# Minibinder variants against an alanyl tRNA synthetase-related protein

The target was an alanyl tRNA synthetase-related protein from Gammaproteobacteria.

Target sequence: MERAFWNTPYLSSLDARVLSIEGRDVVISPTIFFAESGGQESDQGRINRIDVSQATVADDRIIYRLAEEPDFAVGDLVSVEIDWPRRYALMRLHFAAEIVLELFYKKFPALEKIGAHISQSKARIDFALMGNISQYFPEILQDVEQLVAADLPIESRFTDAERLRRCWYIEGFSEVPCGGTHLRTTGEVGRIRLKRNNIGAHKERVEIYLVD

Starting binder: FNDENLSPEEAKAVFMELAEEALERTGDEEKYLQAVQDYSRLETFGNGELDNYASVLEFVEERMQ

This is the structural model for those sequences.
């Protein structure tokens, strides 16, 4: 199965071959339709104009459950379409979270991350921390603004192709293991806003929002 | 140790044990902290390919020798 969302993450439609069908469950290749993985929510969209109700990673495949039984057969060429405004928001928020996390690690190398999630509307990172994490927000936001203003290229590549291990790399900033759908440049993140939530004793949540 | 069926919890426990042993052996706290950060990212944002003892050991060795 070819995962085109890694090499061509800005592509919002393509034609794919149907590899298998079992009821409403289909496997296609190549695919641009990201299934939820690593905290990033799945795309929303259609295969041959039939809504995808669920996308699931199974072994080395992605299984797409259609809202109704397919009107096509194994070997057919079908259209794949994703909701681009959703995908682009996920890409921006995912990379905003990557930058914020890396900036926290550069200042506090022993900081423990205990959770993260990327939705279309916000990203969140949860830390094990005594005290109020919002005291660091002004400094973090200033550093994010500098990185966004610099508009640096983001290189996305395999670090181990056999294990499908990927990273992003920004010259002069960091190289970080991550298998998401990455932006081309730091400038595309745009402006962000941070919000603190206390989610329990010594558990601090940083919520990240895009500011358009 | 070529068995492939570590749960995420088991894999994390193996990682922490191996990384702490490497820290004790090398004394290199900077590489240890970086290895912990990298593991946490793959656990959260990554592909989840660290699912057996050999792959976790290799992950630690690449970072901490």
């Amino acid at each position: 199965m070819e995962r085109a969302f890694w090499n061509t993450p800005y592509l919002s439609s393509l034609d794919a071959r149907v590899l298998s069908i079992e009821g409403r469950d289909v496997v296609i290749s190549p695919t641009i339709f990201f299934a939820e993985s690593g905290g990033q929510e799945s795309d929303q969209g259609r295969i041959n104009r039939i809504d995808v109700s669920q996308a699931t990673v199974a072994d080395d495949r992605i299984i797409y459950r259609l809202a109704e039984e397919p009107d096509f057969a194994v070997g057919d060429l079908v259209s794949v379409e994703i909701d681009w405004p959703r995908r682009y928001a996920l890409m921006r928020l995912h990379f905003a979270a990557e930058i914020v996390l890396e900036l926290f690690y550069k200042k506090f190398p022993a900081l423990e991350k205990i959770g993260a999630h990327i939705s279309q509307s916000k990203a969140r990172i949860d830390f094990a921390l005594m005290g109020n994490i919002s005291q660091y927000f002004p400094e973090i936001l200033q550093d994010v603004e500098q990185l966004v203003a610099a508009d640096l290229p983001i290189e996305s590549r395999f670090t181990d192709a056999e294990r499908l291990r990927r990273c992003w790399y920004i010259e002069g900033f960091s190289e970080v293991p991550c298998g998401g759908t990455h932006l081309r440049t730091t400038g595309e993140v745009g402006r962000i806003r941070l919000k603190r939530n206390n989610i329990g004793a010594h558990k601090e949540r940083v919520e990240i929002y895009l500011v358009d | 140790f070529n068995d492939e069926n570590l749960s995420p919890e088991e894999a994390k426990a193996v990682f922490m044990e191996l990384a702490e042993e490497a820290l004790e052996r090398t004394g290199d706290e900077e590489k240890y902290l970086q290895a912990v950060q990298d593991y946490s990212r793959l656990e959260t944002f990554g592909n989840g390919e660290l699912d057996n003892y050999a792959s976790v050991l290799e992950f630690v060795e690449e970072r901490m020798q």

All structures were computed, and each effect reflects a model's assessment of the interface rather than a measurement.

## Mutant 1: R41->H

In the starting design, the first reference, R41 on binder helix 2 formed salt bridges with target E98 and E102 and lay against L101, Y105 and V176. Histidine there gave a predicted loss and was not kept. The mutant could not be placed reliably, perhaps because a short, mostly neutral ring could not replace arginine's charge beside these glutamates.

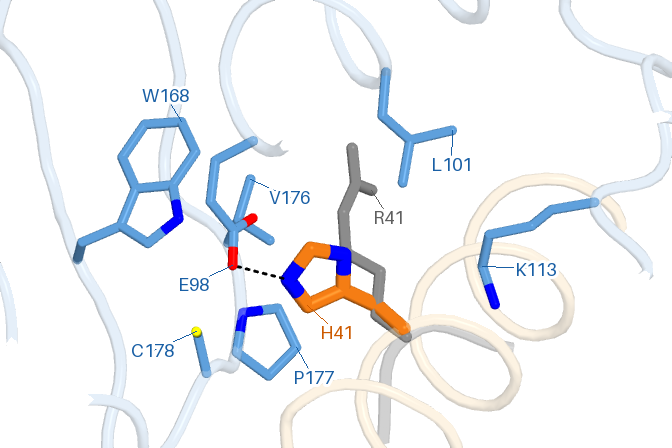
R41->H near target E98, L101 and V176, with the old side chain gray, the new one orange and target residues blue. Each close-up shows one of several predicted models, with close polar atoms joined by dashes; the discussion ignores those that don't recur across predictions.

## Mutant 2: Q34->R

Binder Q34, on helix 2, had no consistent partner. With arginine, the design was expected to be a much stronger binder and became the reference. R34 formed a salt bridge with target E102 and a hydrogen bond to the E175 backbone, while binder N47 met target G179. Added length and positive charge probably let it engage this acidic patch.

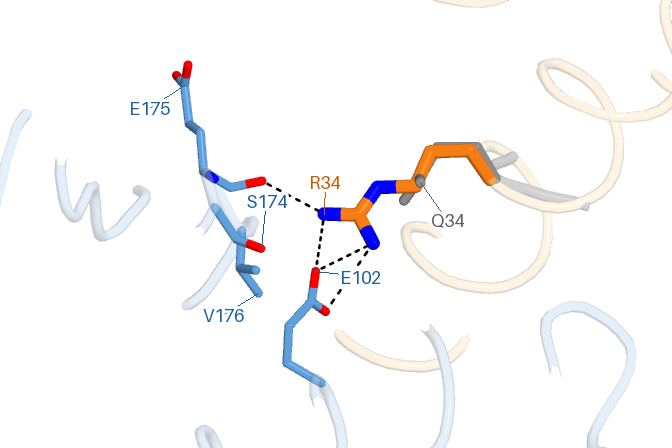
Q34->R beside target E102, E175 and V176.

## Mutant 3: R41->H and E62->L

Binder R41 still touched target E98, E102, L101 and V176, while E62 on binder helix 3 had no stable contact. Together the changes produced a predicted gain, and both entered the reference. H41 hydrogen-bonded to target E98 and rested against V176 and C178; L62 only grazed target R165. Histidine may have been tolerated now because binder R34 paired with E102, though neither change could be credited alone.

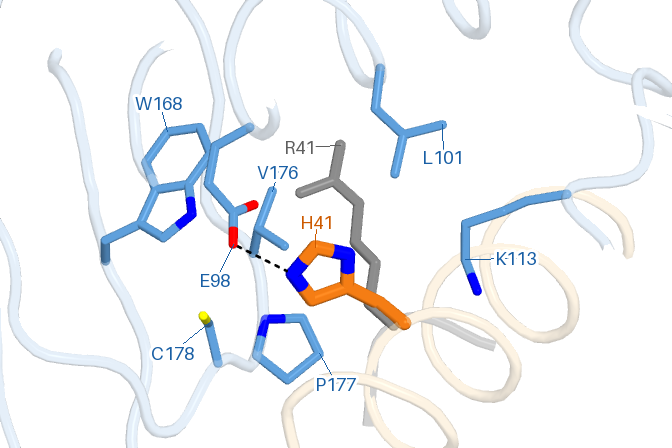
R41->H among target E98, V176 and C178.

## Mutant 4: N47->V

N47, in a binder loop, lay against target W6 and hydrogen-bonded to the L164 backbone. Valine was expected to make a weaker binder, so asparagine stayed. V47 touched W6 and G179 but lacked the hydrogen bond, and binder F45 lost its contacts with target G39 and G179. The asparagine amide may have anchored the loop and steadied F45.

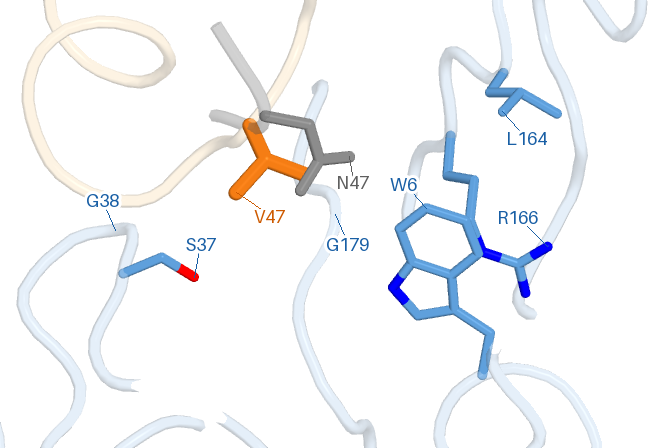
N47->V near target W6, L164 and G179.

## Mutant 5: L42->I

L42 on binder helix 2 sat against target P177. A predicted gain followed the change to isoleucine, which was carried forward. I42 touched the same proline, so the contacts did not explain the improvement.

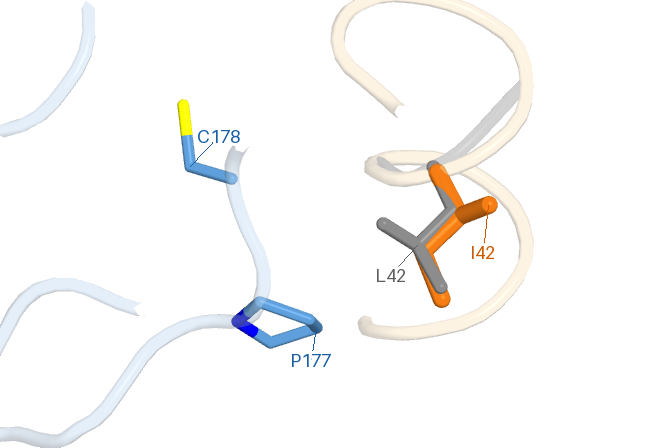
L42->I beside target P177 and C178.

## Mutant 6: R34->E and F45->Y

Binder R34 engaged target E102 and E175. F45, also on helix 2, nestled among target G39, H94, A116, I118 and C178, its backbone hydrogen-bonded to that of G179. The predicted loss was large, and the reference stood. No dependable pose emerged. Repulsion between the new glutamate and E102 was plausible, as was a poor fit for tyrosine, but this mutant could not separate them.

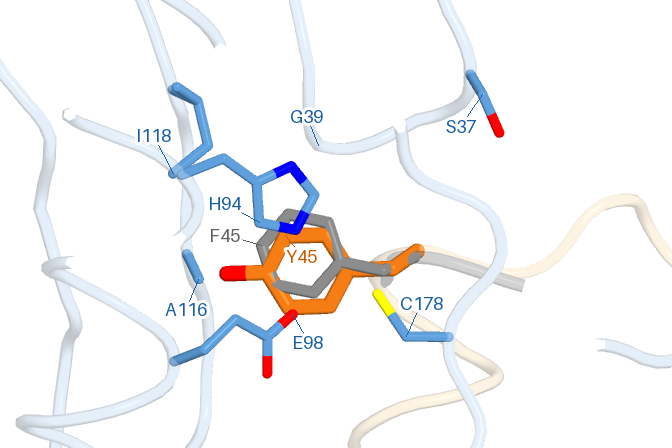
F45->Y, overlaid on the reference pose, near target H94, A116 and I118.

## Mutant 7: F45->Y

Binder F45, in its pocket by target H94, A116 and I118, was next changed alone. This mutant was expected to be a far weaker binder and was dropped. Y45 kept I118 but otherwise traded the pocket for target G38; binder T44 lost its backbone bond to target G39, and binder N47 left W6 and L164. The pocket apparently could not accommodate an added hydroxyl.

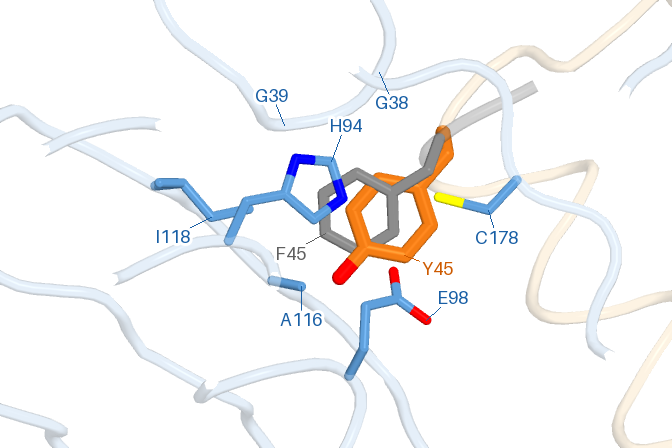
F45->Y among target G38, H94 and I118.

## Mutant 8: E49->M

Binder loop residue E49 leaned on target R165. Methionine brought a predicted loss, leaving the reference as it was. M49 hydrogen-bonded to R165 through its backbone, but binder T44 and F45 lost target G39, and F45 also lost H94. A negative charge near the arginine may have helped position the loop and the adjoining helix end.

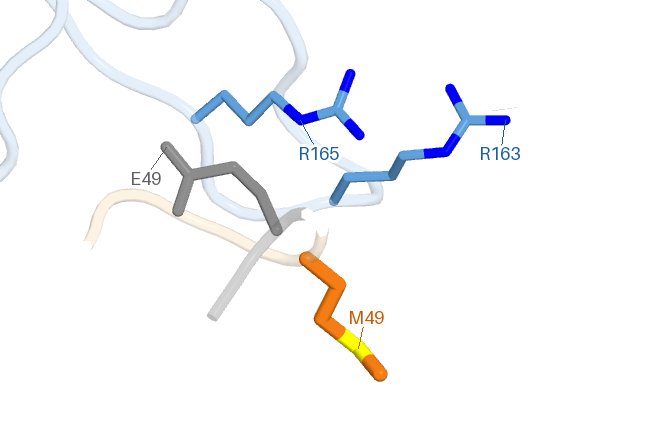
E49->M beside target R163 and R165.

## Mutant 9: H41->Q and F45->S

Binder H41 touched target E98, V176 and C178, and binder F45 filled the adjacent pocket. Changing both caused a large predicted loss, and neither change was retained. The model found no convincing placement. Small, polar serine probably left the pocket empty, although glutamine's share was unknown.

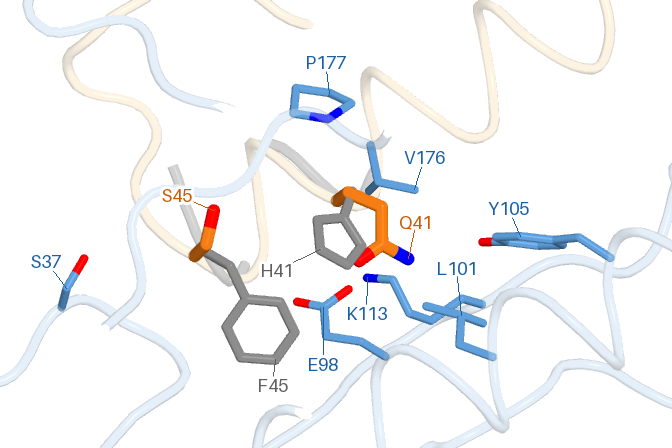
H41->Q and F45->S, overlaid on the reference pose, near target S37, E98 and V176.

## Mutant 10: Q37->H and R63->K

Q37 on binder helix 2 lay against target Y105 and hydrogen-bonded to the P109 backbone; R63 on binder helix 3 just brushed target P177. The mutant was expected to be a weaker binder and was set aside. H37 contacted target L101, E102 and Y105 but not P109, while K63 had no lasting partner. Binder R34 lost its bond to target E175, and binder E58 its salt bridge to target R165. These losses may have outweighed the new contacts, with either change responsible.

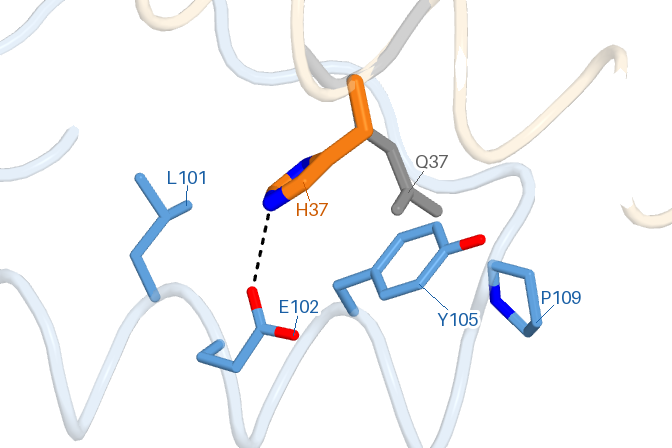
Q37->H among target L101, E102, Y105 and P109.

## Mutant 11: D38->V and F45->N

On binder helix 2, D38 rested on target P177 and F45 occupied the pocket by target H94 and I118. The pair was rejected after a steep predicted loss. Its position on the target was uncertain. Exchanging a large hydrophobic ring for a small amide was a likely cause, but valine was never tested separately at position 38.

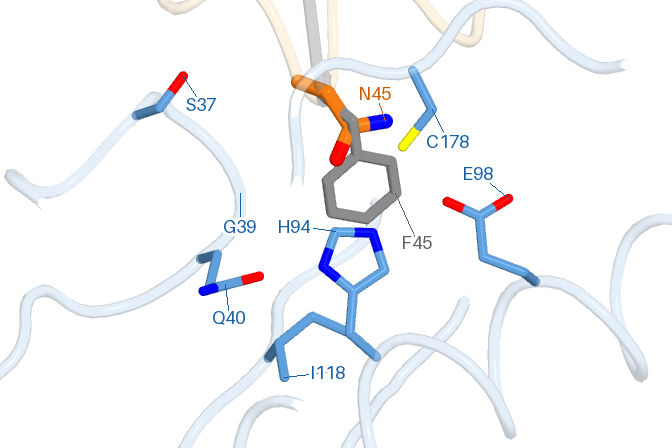
F45->N, overlaid on the reference pose, near target G39, H94 and I118.

## Mutant 12: F45->V

Binder F45, whose ring reached target H94, I118 and C178, became valine. The result was expected to be a much weaker binder, so phenylalanine remained. No trustworthy complex was obtained. Hydrophobicity alone seemed insufficient, presumably because short, branched valine could not span the pocket.

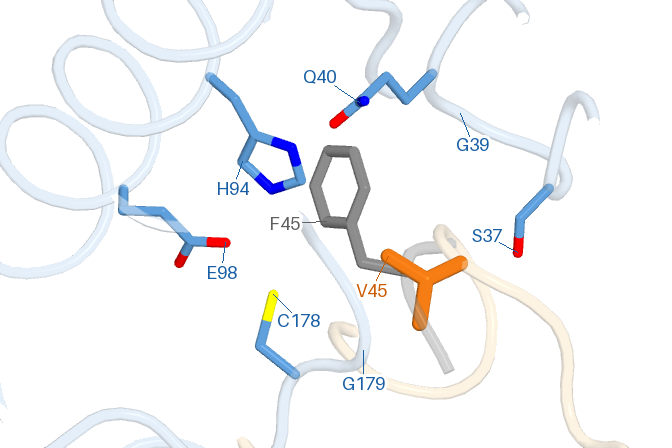
F45->V, overlaid on the reference pose, near target G39, H94 and C178.

## Mutant 13: S40->P

S40 on binder helix 2 hydrogen-bonded to target K113 through both backbone and side chain. Proline led to a large predicted loss and was discarded. The mutant had no well-defined pose. Lacking both a hydroxyl and a backbone NH, proline probably removed the side-chain bond and distorted the helix.

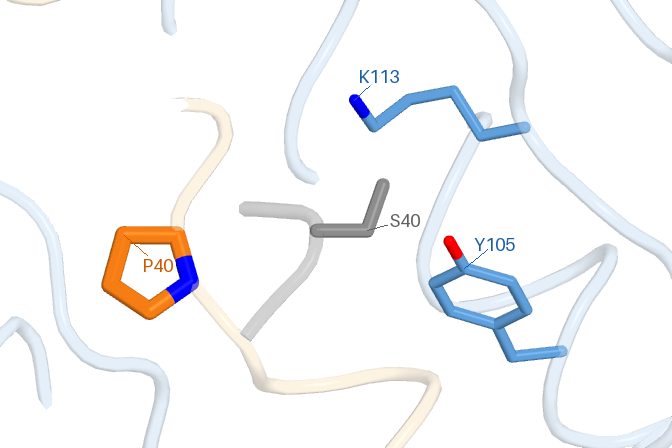
S40->P, overlaid on the reference pose, beside target Y105 and K113.

## Mutant 14: Q37->L

Leucine replaced binder Q37, the partner of target Y105 and the P109 backbone. A heavy predicted loss left the reference in place. New contacts could not be assigned with confidence. Leucine is similar in size but its side chain cannot hydrogen-bond, suggesting that the link to P109, also absent with histidine, mattered.

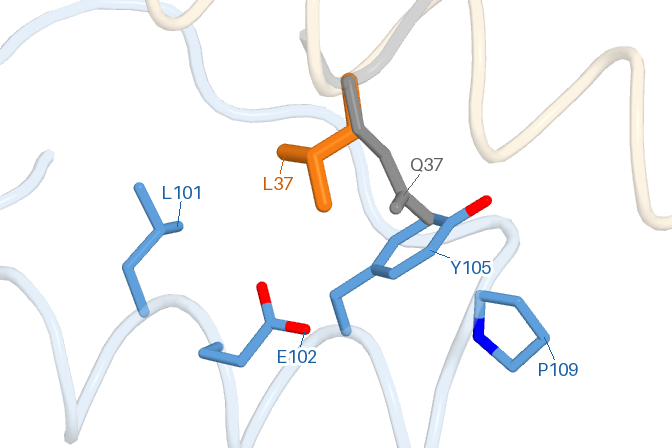
Q37->L near target Y105 and P109.

## Mutant 15: S40->M

Binder S40, hydrogen-bonded to target K113, was changed to methionine. This mutant was expected to be a far weaker binder and was not adopted. M40 kept only the backbone bond to K113. Since methionine suits helices, the missing hydroxyl or the added bulk was a likelier cause than helix disruption.

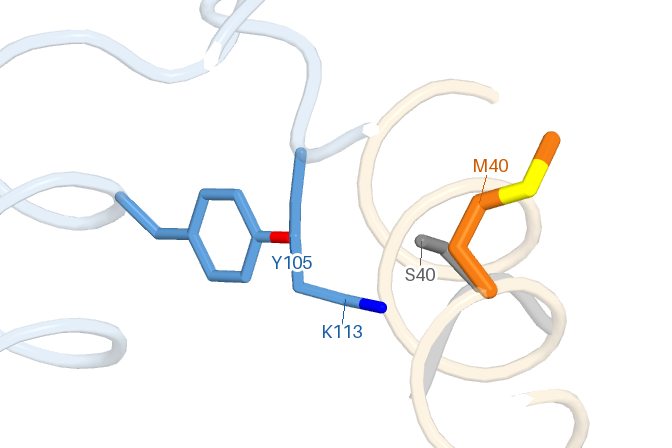
S40->M beside target Y105 and K113.

## Final design and the target's preferences

The best design was mutant 5, carrying Q34->R, R41->H, L42->I and E62->L, with a large predicted gain over the start.

Final binder: FNDENLSPEEAKAVFMELAEEALERTGDEEKYLRAVQDYSHIETFGNGELDNYASVLEFVELRMQ

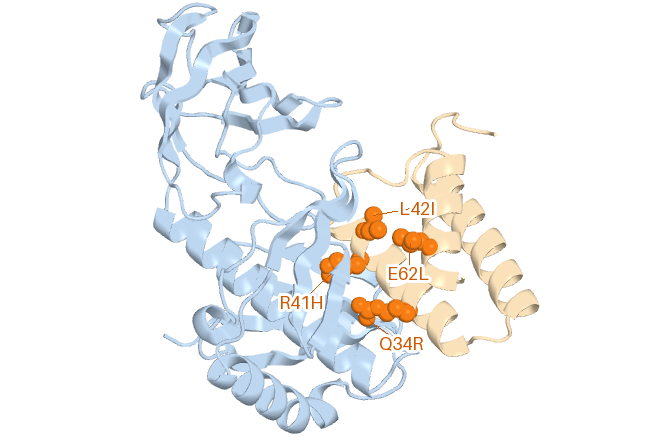
The final complex, with the target pale blue, the binder pale orange and side chains that differ from the start as orange spheres.

The predictions favored an interface carried by binder helix 2, with phenylalanine at 45 in the pocket around target H94, A116 and I118. They also favored arginine at 34 for target E102, glutamine at 37 for the P109 backbone, serine at 40 for K113, and isoleucine over leucine at 42 against P177. Histidine at 41 was favored only alongside binder R34 and L62. In the binder loop, asparagine at 47 suited the target's L164 backbone, and glutamate at 49 suited R165.

The predictions argued against tyrosine or smaller residues at 45, proline or bulk at 40, and hydrophobic replacements for the polar residues at 37, 47 and 49.